# Side-chain changes in a nanobody against an XkdN-like protein

The target was an XkdN-like protein from Bacillales, possibly a single domain of it.

Target sequence: MSKRLTVTDLLKEKEKYVMKDNVTEELYIERLDATITIQKPSRSLVLEAHGIEEEGGSDIFLIYNSVTEPNLKDAELQKAFDCKEPTDIVEKVFSPGEIVTIAQYGLSLAGYSDSVKRVKDLKN

Starting nanobody: EVQLVESGGGLVQAGESLRLSCAASGSVDNVKLSGWYRQPPGKQREGVAAIVFNDLELYAESVKGRFAISKANAKNTVYLQMNSLRPEDTAVYYCKVQIGTKSYWGQGTQVTVSS

Folding the sequences together gives this model.
Amino acid sequence: MSKRLTVTDLLKEKEKYVMKDNVTEELYIERLDATITIQKPSRSLVLEAHGIEEEGGSDIFLIYNSVTEPNLKDAELQKAFDCKEPTDIVEKVFSPGEIVTIAQYGLSLAGYSDSVKRVKDLKN
Amino acid sequence: EVQLVESGGGLVQAGESLRLSCAASGSVDNVKLSGWYRQPPGKQREGVAAIVFNDLELYAESVKGRFAISKANAKNTVYLQMNSLRPEDTAVYYCKVQIGTKSYWGQGTQVTVSS
């Protein structure tokens, strides 16, 4: 069952219906017993990340630019982990399996906001 | 092992259309991303369009509204419909497929758009 979206609905709950560039999700990392925050990657970021030829490089780049807490770009953090390149931090903080899973949630976050279905395909 | 074969490139005049195809050989389960990248003469390779596994279509701003990416899963084939072609679309176009952490790239197909 669905309702017709009205001007009144949009005005009443503007915060709900406004498209947000700043969508985030918290992920629990069992090994660390802690949560991290990932921000919805922009479409251009996803395209750029997946232009990287090195195996695993797309996931690392995506995570580096999408995780907002902890701040992976923090200069003191980078020095503490002896990072030669900024993205080195990703493999120093996260295990290979965690990297794959975090990146997959990031891609899913980029894709899930635009679900549109024909009314005839809905269950009653 | 996955091999990608691009086809459909060529020489066309500005304003015309081309359709690129990228056929994958081998087993292609759980494809994370399928996409097209291009390398213009003397420039770095850039992203053109991609499909992320939940049918999310991504486009570079320079091609939005003119190019359309699509996928025929039964044929393991990804398409790029290129309409209203411009001379600046001239490039070698590469197909990419990502499965897990592995990326597979095609050999590239030349698209040349004359004025």

The site was mostly helical. Target residues R43, V46 and L47 formed one patch, H50 and G51 led into a loop carrying the acidic E53 and E55, and S58 and D59 followed. A further helical stretch ran from V100 to G111.

All structures and binding changes here were computed, not measured in the lab. Numbering runs sequentially along each chain, without an antibody scheme. Each design was made from the best one so far, called the parent, and every change was in the binder.

## 1. L58F and K96Y

With L58F and K96Y, the complex was predicted to be far less stable. In the parent, L58 in CDR2 rested against target R43, V46 and L47, while K96 in CDR3 lay against target H50 and hydrogen-bonded to its backbone. The variant could not be placed reliably. Either aromatic ring may have been too bulky, and neither was kept.

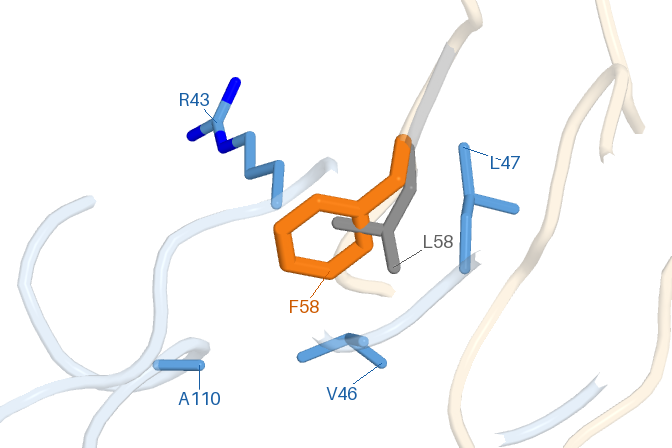
L58F laid onto the parent's pose near target R43, V46 and L47, with the old side chain gray, the new one orange and target residues blue. In every panel, a dashed line is a polar contact in that particular model; the text counts only contacts that most of the models share.

## 2. L58Q

The binder bearing L58Q was predicted to stick far worse than the parent. No dependable binding arrangement emerged. Glutamine put a polar amide where leucine had met target R43, V46 and L47, suggesting that this patch needed a nonpolar partner. The parent stayed.

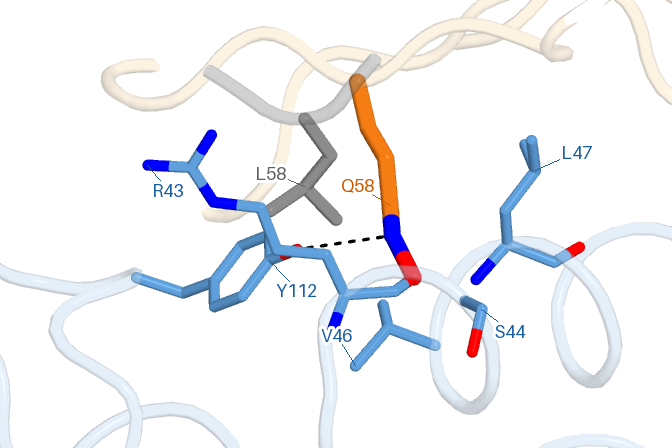
L58Q beside target R43, V46 and L47.

## 3. L58I and K102N

Where L58I and K102N were made, predicted affinity climbed. I58 kept leucine's contacts with target R43, V46 and L47. In CDR3, K102 had leaned on target E55, which N102 only grazed. Isoleucine may have fitted the patch better while staying hydrophobic, but neither change was tested alone. Both were carried forward.

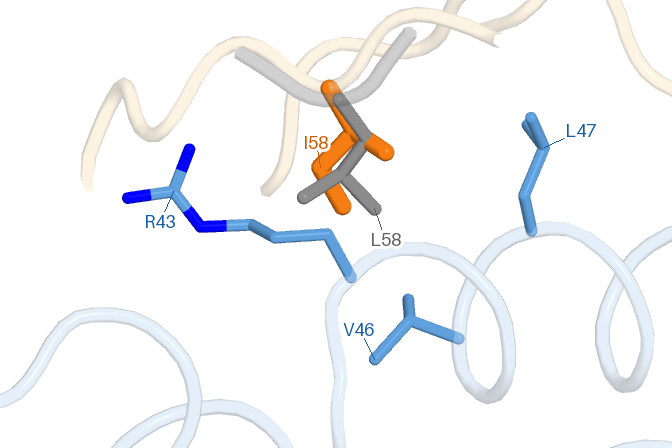
L58I beside target R43, V46 and L47.

## 4. Q98N

With Q98N, binding was expected to decrease relative to the parent. Q98 in CDR3 had rested against target H50. The shorter N98 kept that contact and added hydrogen bonds to target H50 and S58, so the contacts did not explain the loss. Extra hydrogen bonds need not help, since polar groups must give up water to form them. Q98 was retained.

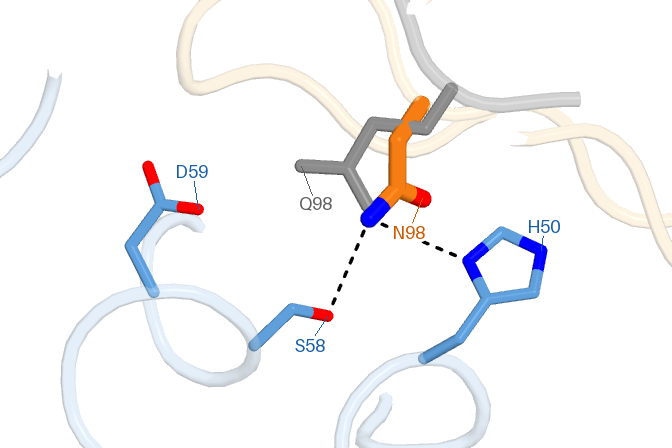
Q98N with target H50, S58 and D59.

## 5. E57L and I58T

The binder with E57L and I58T was predicted to underperform the parent by a wide margin. In CDR2, E57 had only brushed target R43, whereas I58 had covered R43, V46 and L47. The variant had no trustworthy placement and was dropped. Threonine is branched like isoleucine but smaller and more polar, which plausibly hurt, although losing the charge at 57 may also have mattered.

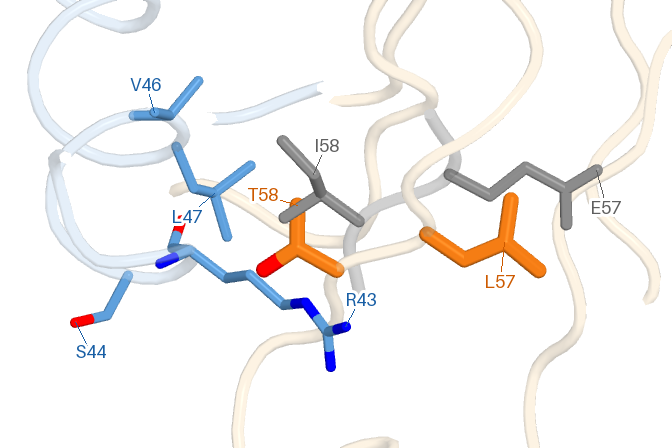
I58T and E57L near target R43, V46 and L47.

## 6. D55E

The D55E variant was predicted to bind less avidly than the parent. The change kept the negative charge and lengthened this CDR2 side chain by one carbon. Neither residue held a lasting contact with the target, leaving the loss unexplained. D55 stayed.

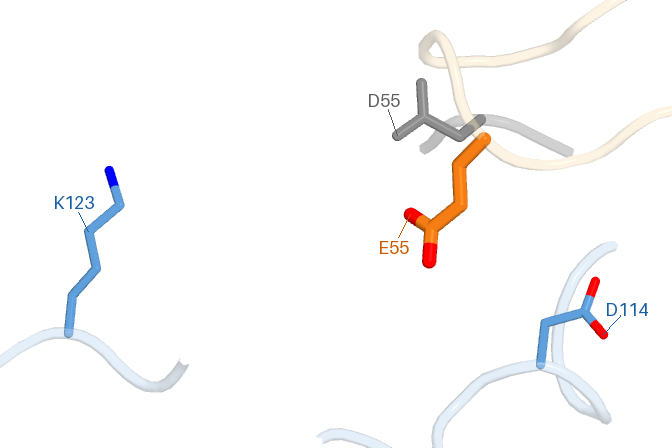
D55E with target D114 and K123.

## 7. L33N and I58Y

Once the binder acquired L33N and I58Y, the modelled complex was far less stable. L33 in CDR1 had lain against target H50, and I58 against target R43, V46 and L47. The variant's position was too uncertain to read new contacts. A large ring at 58, a loss of nonpolar surface at 33, or both could have been responsible. Both changes were discarded.

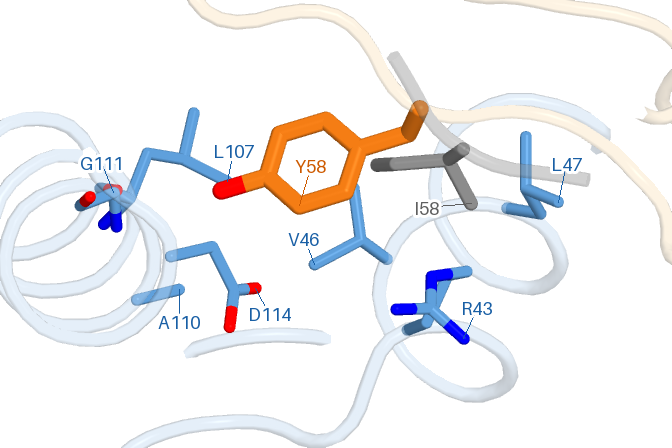
I58Y among target R43, V46, L47 and A110.

## 8. N102Q

The binder bearing N102Q was predicted to stick about as well as the parent. N102 had scarcely reached target E55, and the longer glutamine hydrogen-bonded to it. A bond to this loop residue may have been worth little more than the bonds to water it replaced. The parent kept N102.

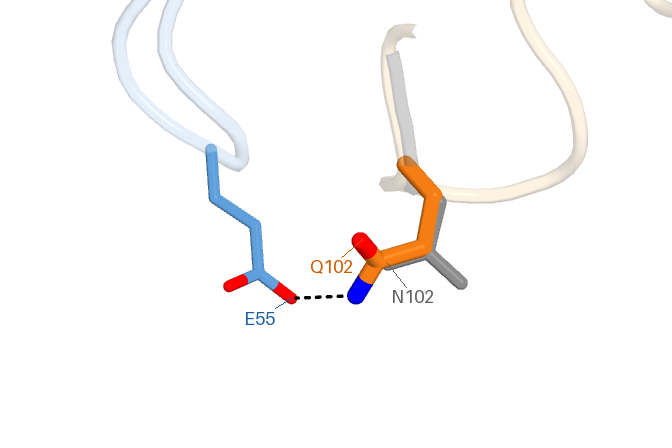
N102Q beside target E55.

## 9. L56I

Where L56I was made, computed affinity fell sharply. L56 in CDR2 had nestled against target A110 and G111, but I56 reached only G111. Isoleucine has leucine's atoms but branches closer to the backbone, so shape probably mattered against these small residues. The swap accepted at position 58 did not transfer here, and L56 remained.

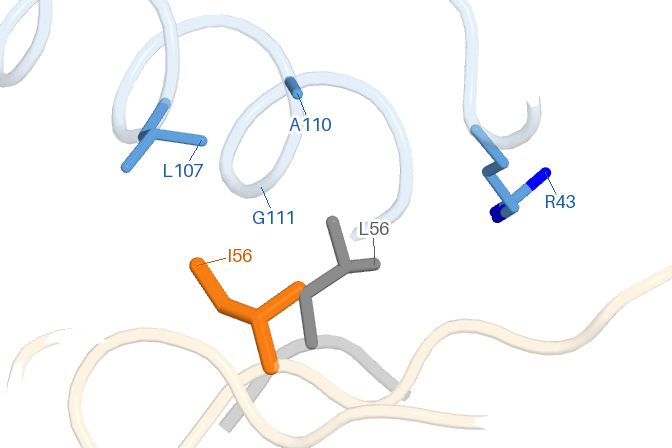
L56I near target L107, A110 and G111.

## 10. N54F and L56I

With N54F and L56I together, binding was expected to decrease steeply. In the parent's CDR2, N54 had skimmed target L107 and S108, while L56 met A110 and G111. The variant found no convincing placement and was set aside. L56I had been costly alone, and phenylalanine at 54 did not rescue it.

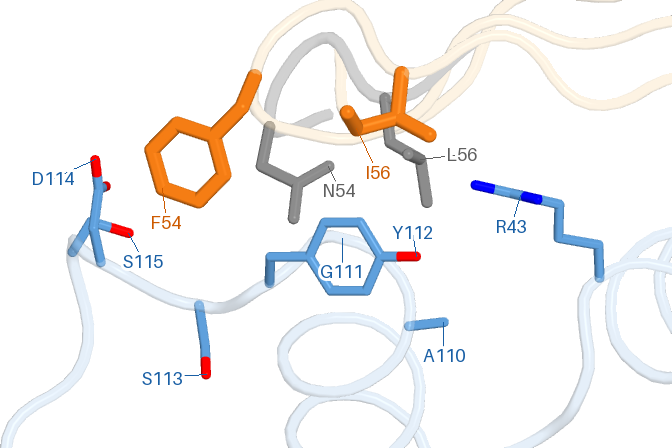
L56I and N54F near target A110, G111 and Y112.

## 11. L33H and L56F

The binder with L33H and L56F was predicted to fall far short of the parent. The leucines had supplied nonpolar contact, L33 with target H50 and L56 with target A110 and G111. No reliable complex emerged with their replacements. Rigid rings may have fitted poorly at either position, and both leucines were retained.

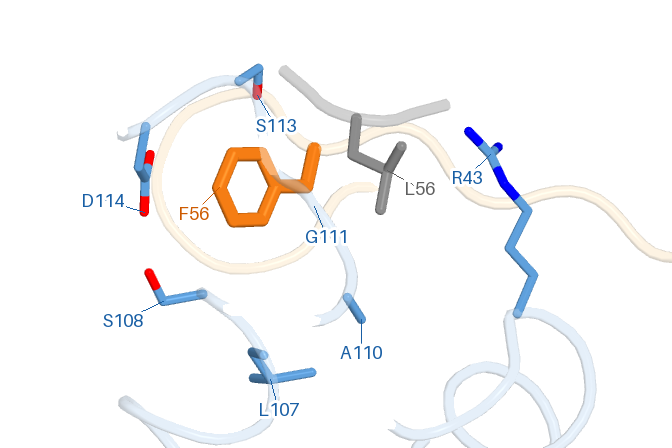
L56F near target L107, A110 and G111.

## 12. F53S and N54W

The variant with F53S and N54W was predicted to bind far less avidly than the parent. F53 in CDR2 had spread across target Q104, L107 and S108, whereas the small S53 made no persistent contact. W54 settled against target S108 and Y112, replacing the faint contacts of N54.

Elsewhere, binder K32 lost its salt bridge to target D59 and its contact with L107, and binder L56 lost target A110. The new ring apparently could not make up for this wider disruption. Neither change was kept.

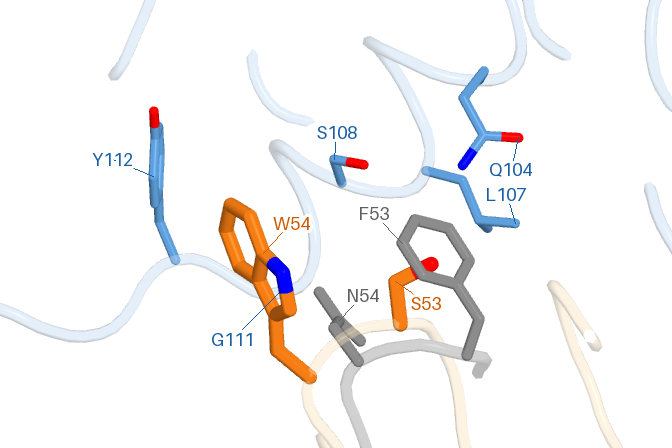
N54W and F53S with target Q104, L107, S108 and Y112.

## 13. K96F and T101N

With K96F and T101N, the complex was computed to be far less stable. Binder K96 had touched target H50 and bonded to its backbone, while T101 in CDR3 only brushed target E55, G56, D59 and V100. The variant could not be positioned with confidence and was dropped. Phenylalanine cannot donate lysine's side-chain hydrogen bond, a plausible cause, though K96 was again not changed alone.

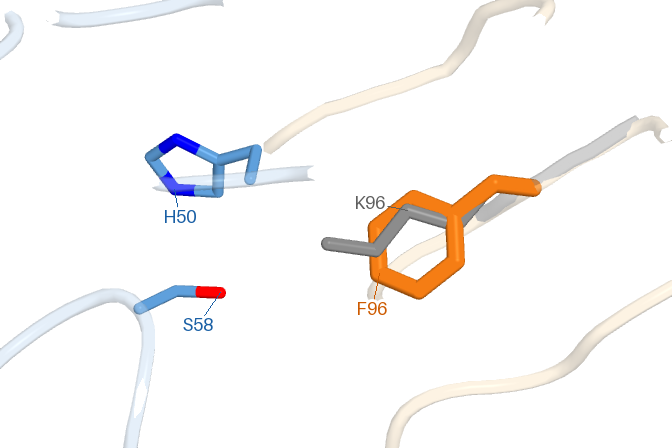
K96F laid onto the parent's pose beside target H50 and S58.

## 14. K32R

The binder bearing K32R was predicted to stick better than the parent. K32 in CDR1 had formed a salt bridge with target D59 and leaned on L107. R32 kept the bridge and traded the L107 contact for a hydrogen bond to target Q104. Binder K96 also gained a hydrogen bond to target H50, and binder Q98 gained one to target D59.

Arginine's broad guanidinium group can engage several partners at once, which probably helped organize this polar network. This design became the parent.

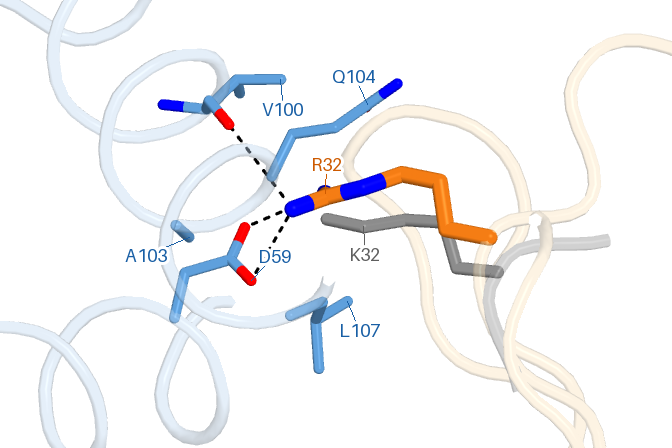
K32R among target D59, Q104 and L107.

## 15. Q98R and S103R

Where Q98R and S103R were made, predicted affinity dropped steeply. In CDR3, Q98 had rested on target H50 and bonded to D59, while S103 lightly touched target S58. The variant had no dependable placement. Despite the acidic target residues nearby, two more arginines may have crowded the region or concentrated too much positive charge near binder R32 and K96. The parent stayed.

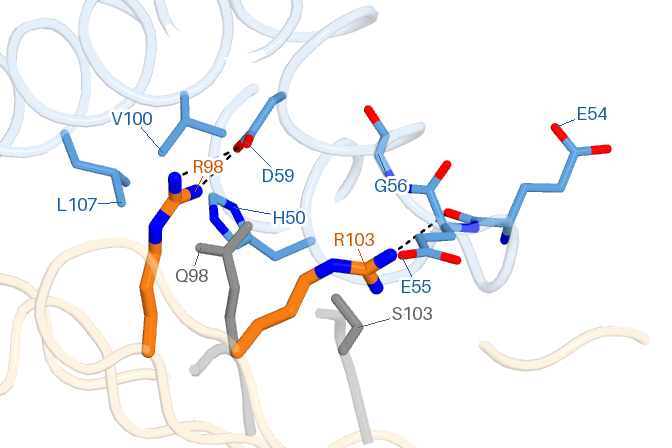
Q98R and S103R near target H50, E55 and D59.

## 16. V28T and T101P

With V28T and T101P, binding was expected to increase relative to the parent. Position 28 in CDR1 had no sustained target contact before or after. Binder T101 had rested against target V100 in this parent, and P101 only grazed it, so the contacts did not explain the gain. Proline may have stiffened CDR3, but its effect was not separated from that of V28T. Both were kept.

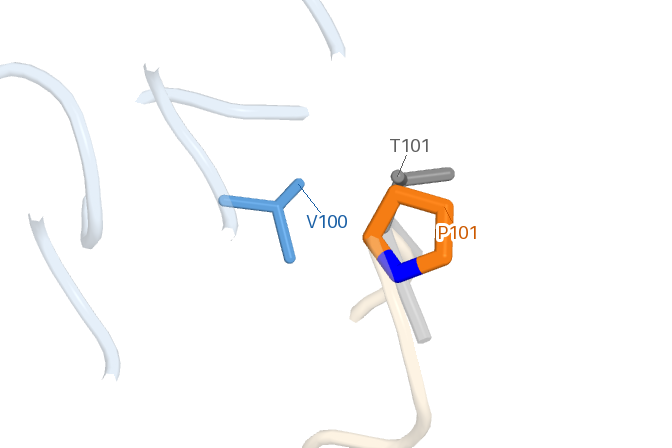
T101P beside target V100.

## The resulting binder

Design 16 was the best overall, carrying V28T, K32R, L58I, T101P and K102N. It was predicted to bind far better than the starting nanobody, with a confidently modelled interface.

Final sequence: EVQLVESGGGLVQAGESLRLSCAASGSTDNVRLSGWYRQPPGKQREGVAAIVFNDLEIYAESVKGRFAISKANAKNTVYLQMNSLRPEDTAVYYCKVQIGPNSYWGQGTQVTVSS

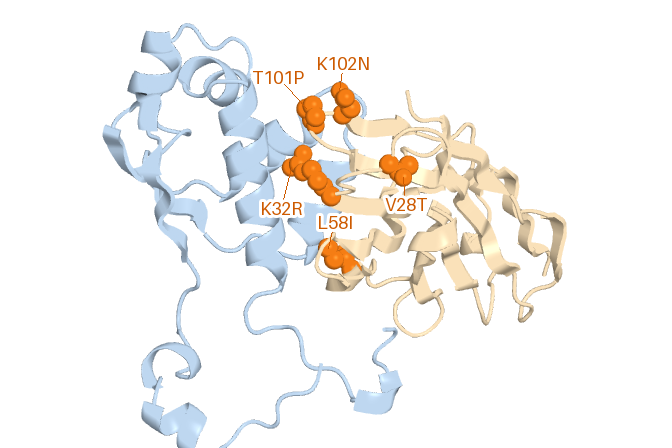
The whole final complex, with the target pale blue, the binder pale orange and side chains that differ from the start as orange spheres.

## What this target wants from a binder

The predictions favored closely fitting hydrophobic side chains in CDR2: isoleucine at 58, where leucine also served, against target R43, V46 and L47; leucine at 56 against target A110 and G111; and phenylalanine at 53 across target Q104, L107 and S108.

They also favored a polar network, with arginine at 32 linking target D59 and Q104, lysine at 96 bonding to target H50 and S58, and glutamine at 98 reaching target D59. Binder L33 added nonpolar contact with target H50. In the framework, Y37 bonded to the target backbone, R45 paired with target E53 and W105 lay against target G51, though none of these three was varied.

The clearest changes to avoid, each tested alone, were glutamine at 58, isoleucine at 56, asparagine at 98 and glutamate at 55. Paired changes argued more tentatively against rings at 56, 58 or 96, threonine at 58, polar residues at 33, serine at 53, and arginines at 98 and 103. Positions 28, 101 and 102 left some room for change, but elsewhere even a conservative swap could be costly in the predictions.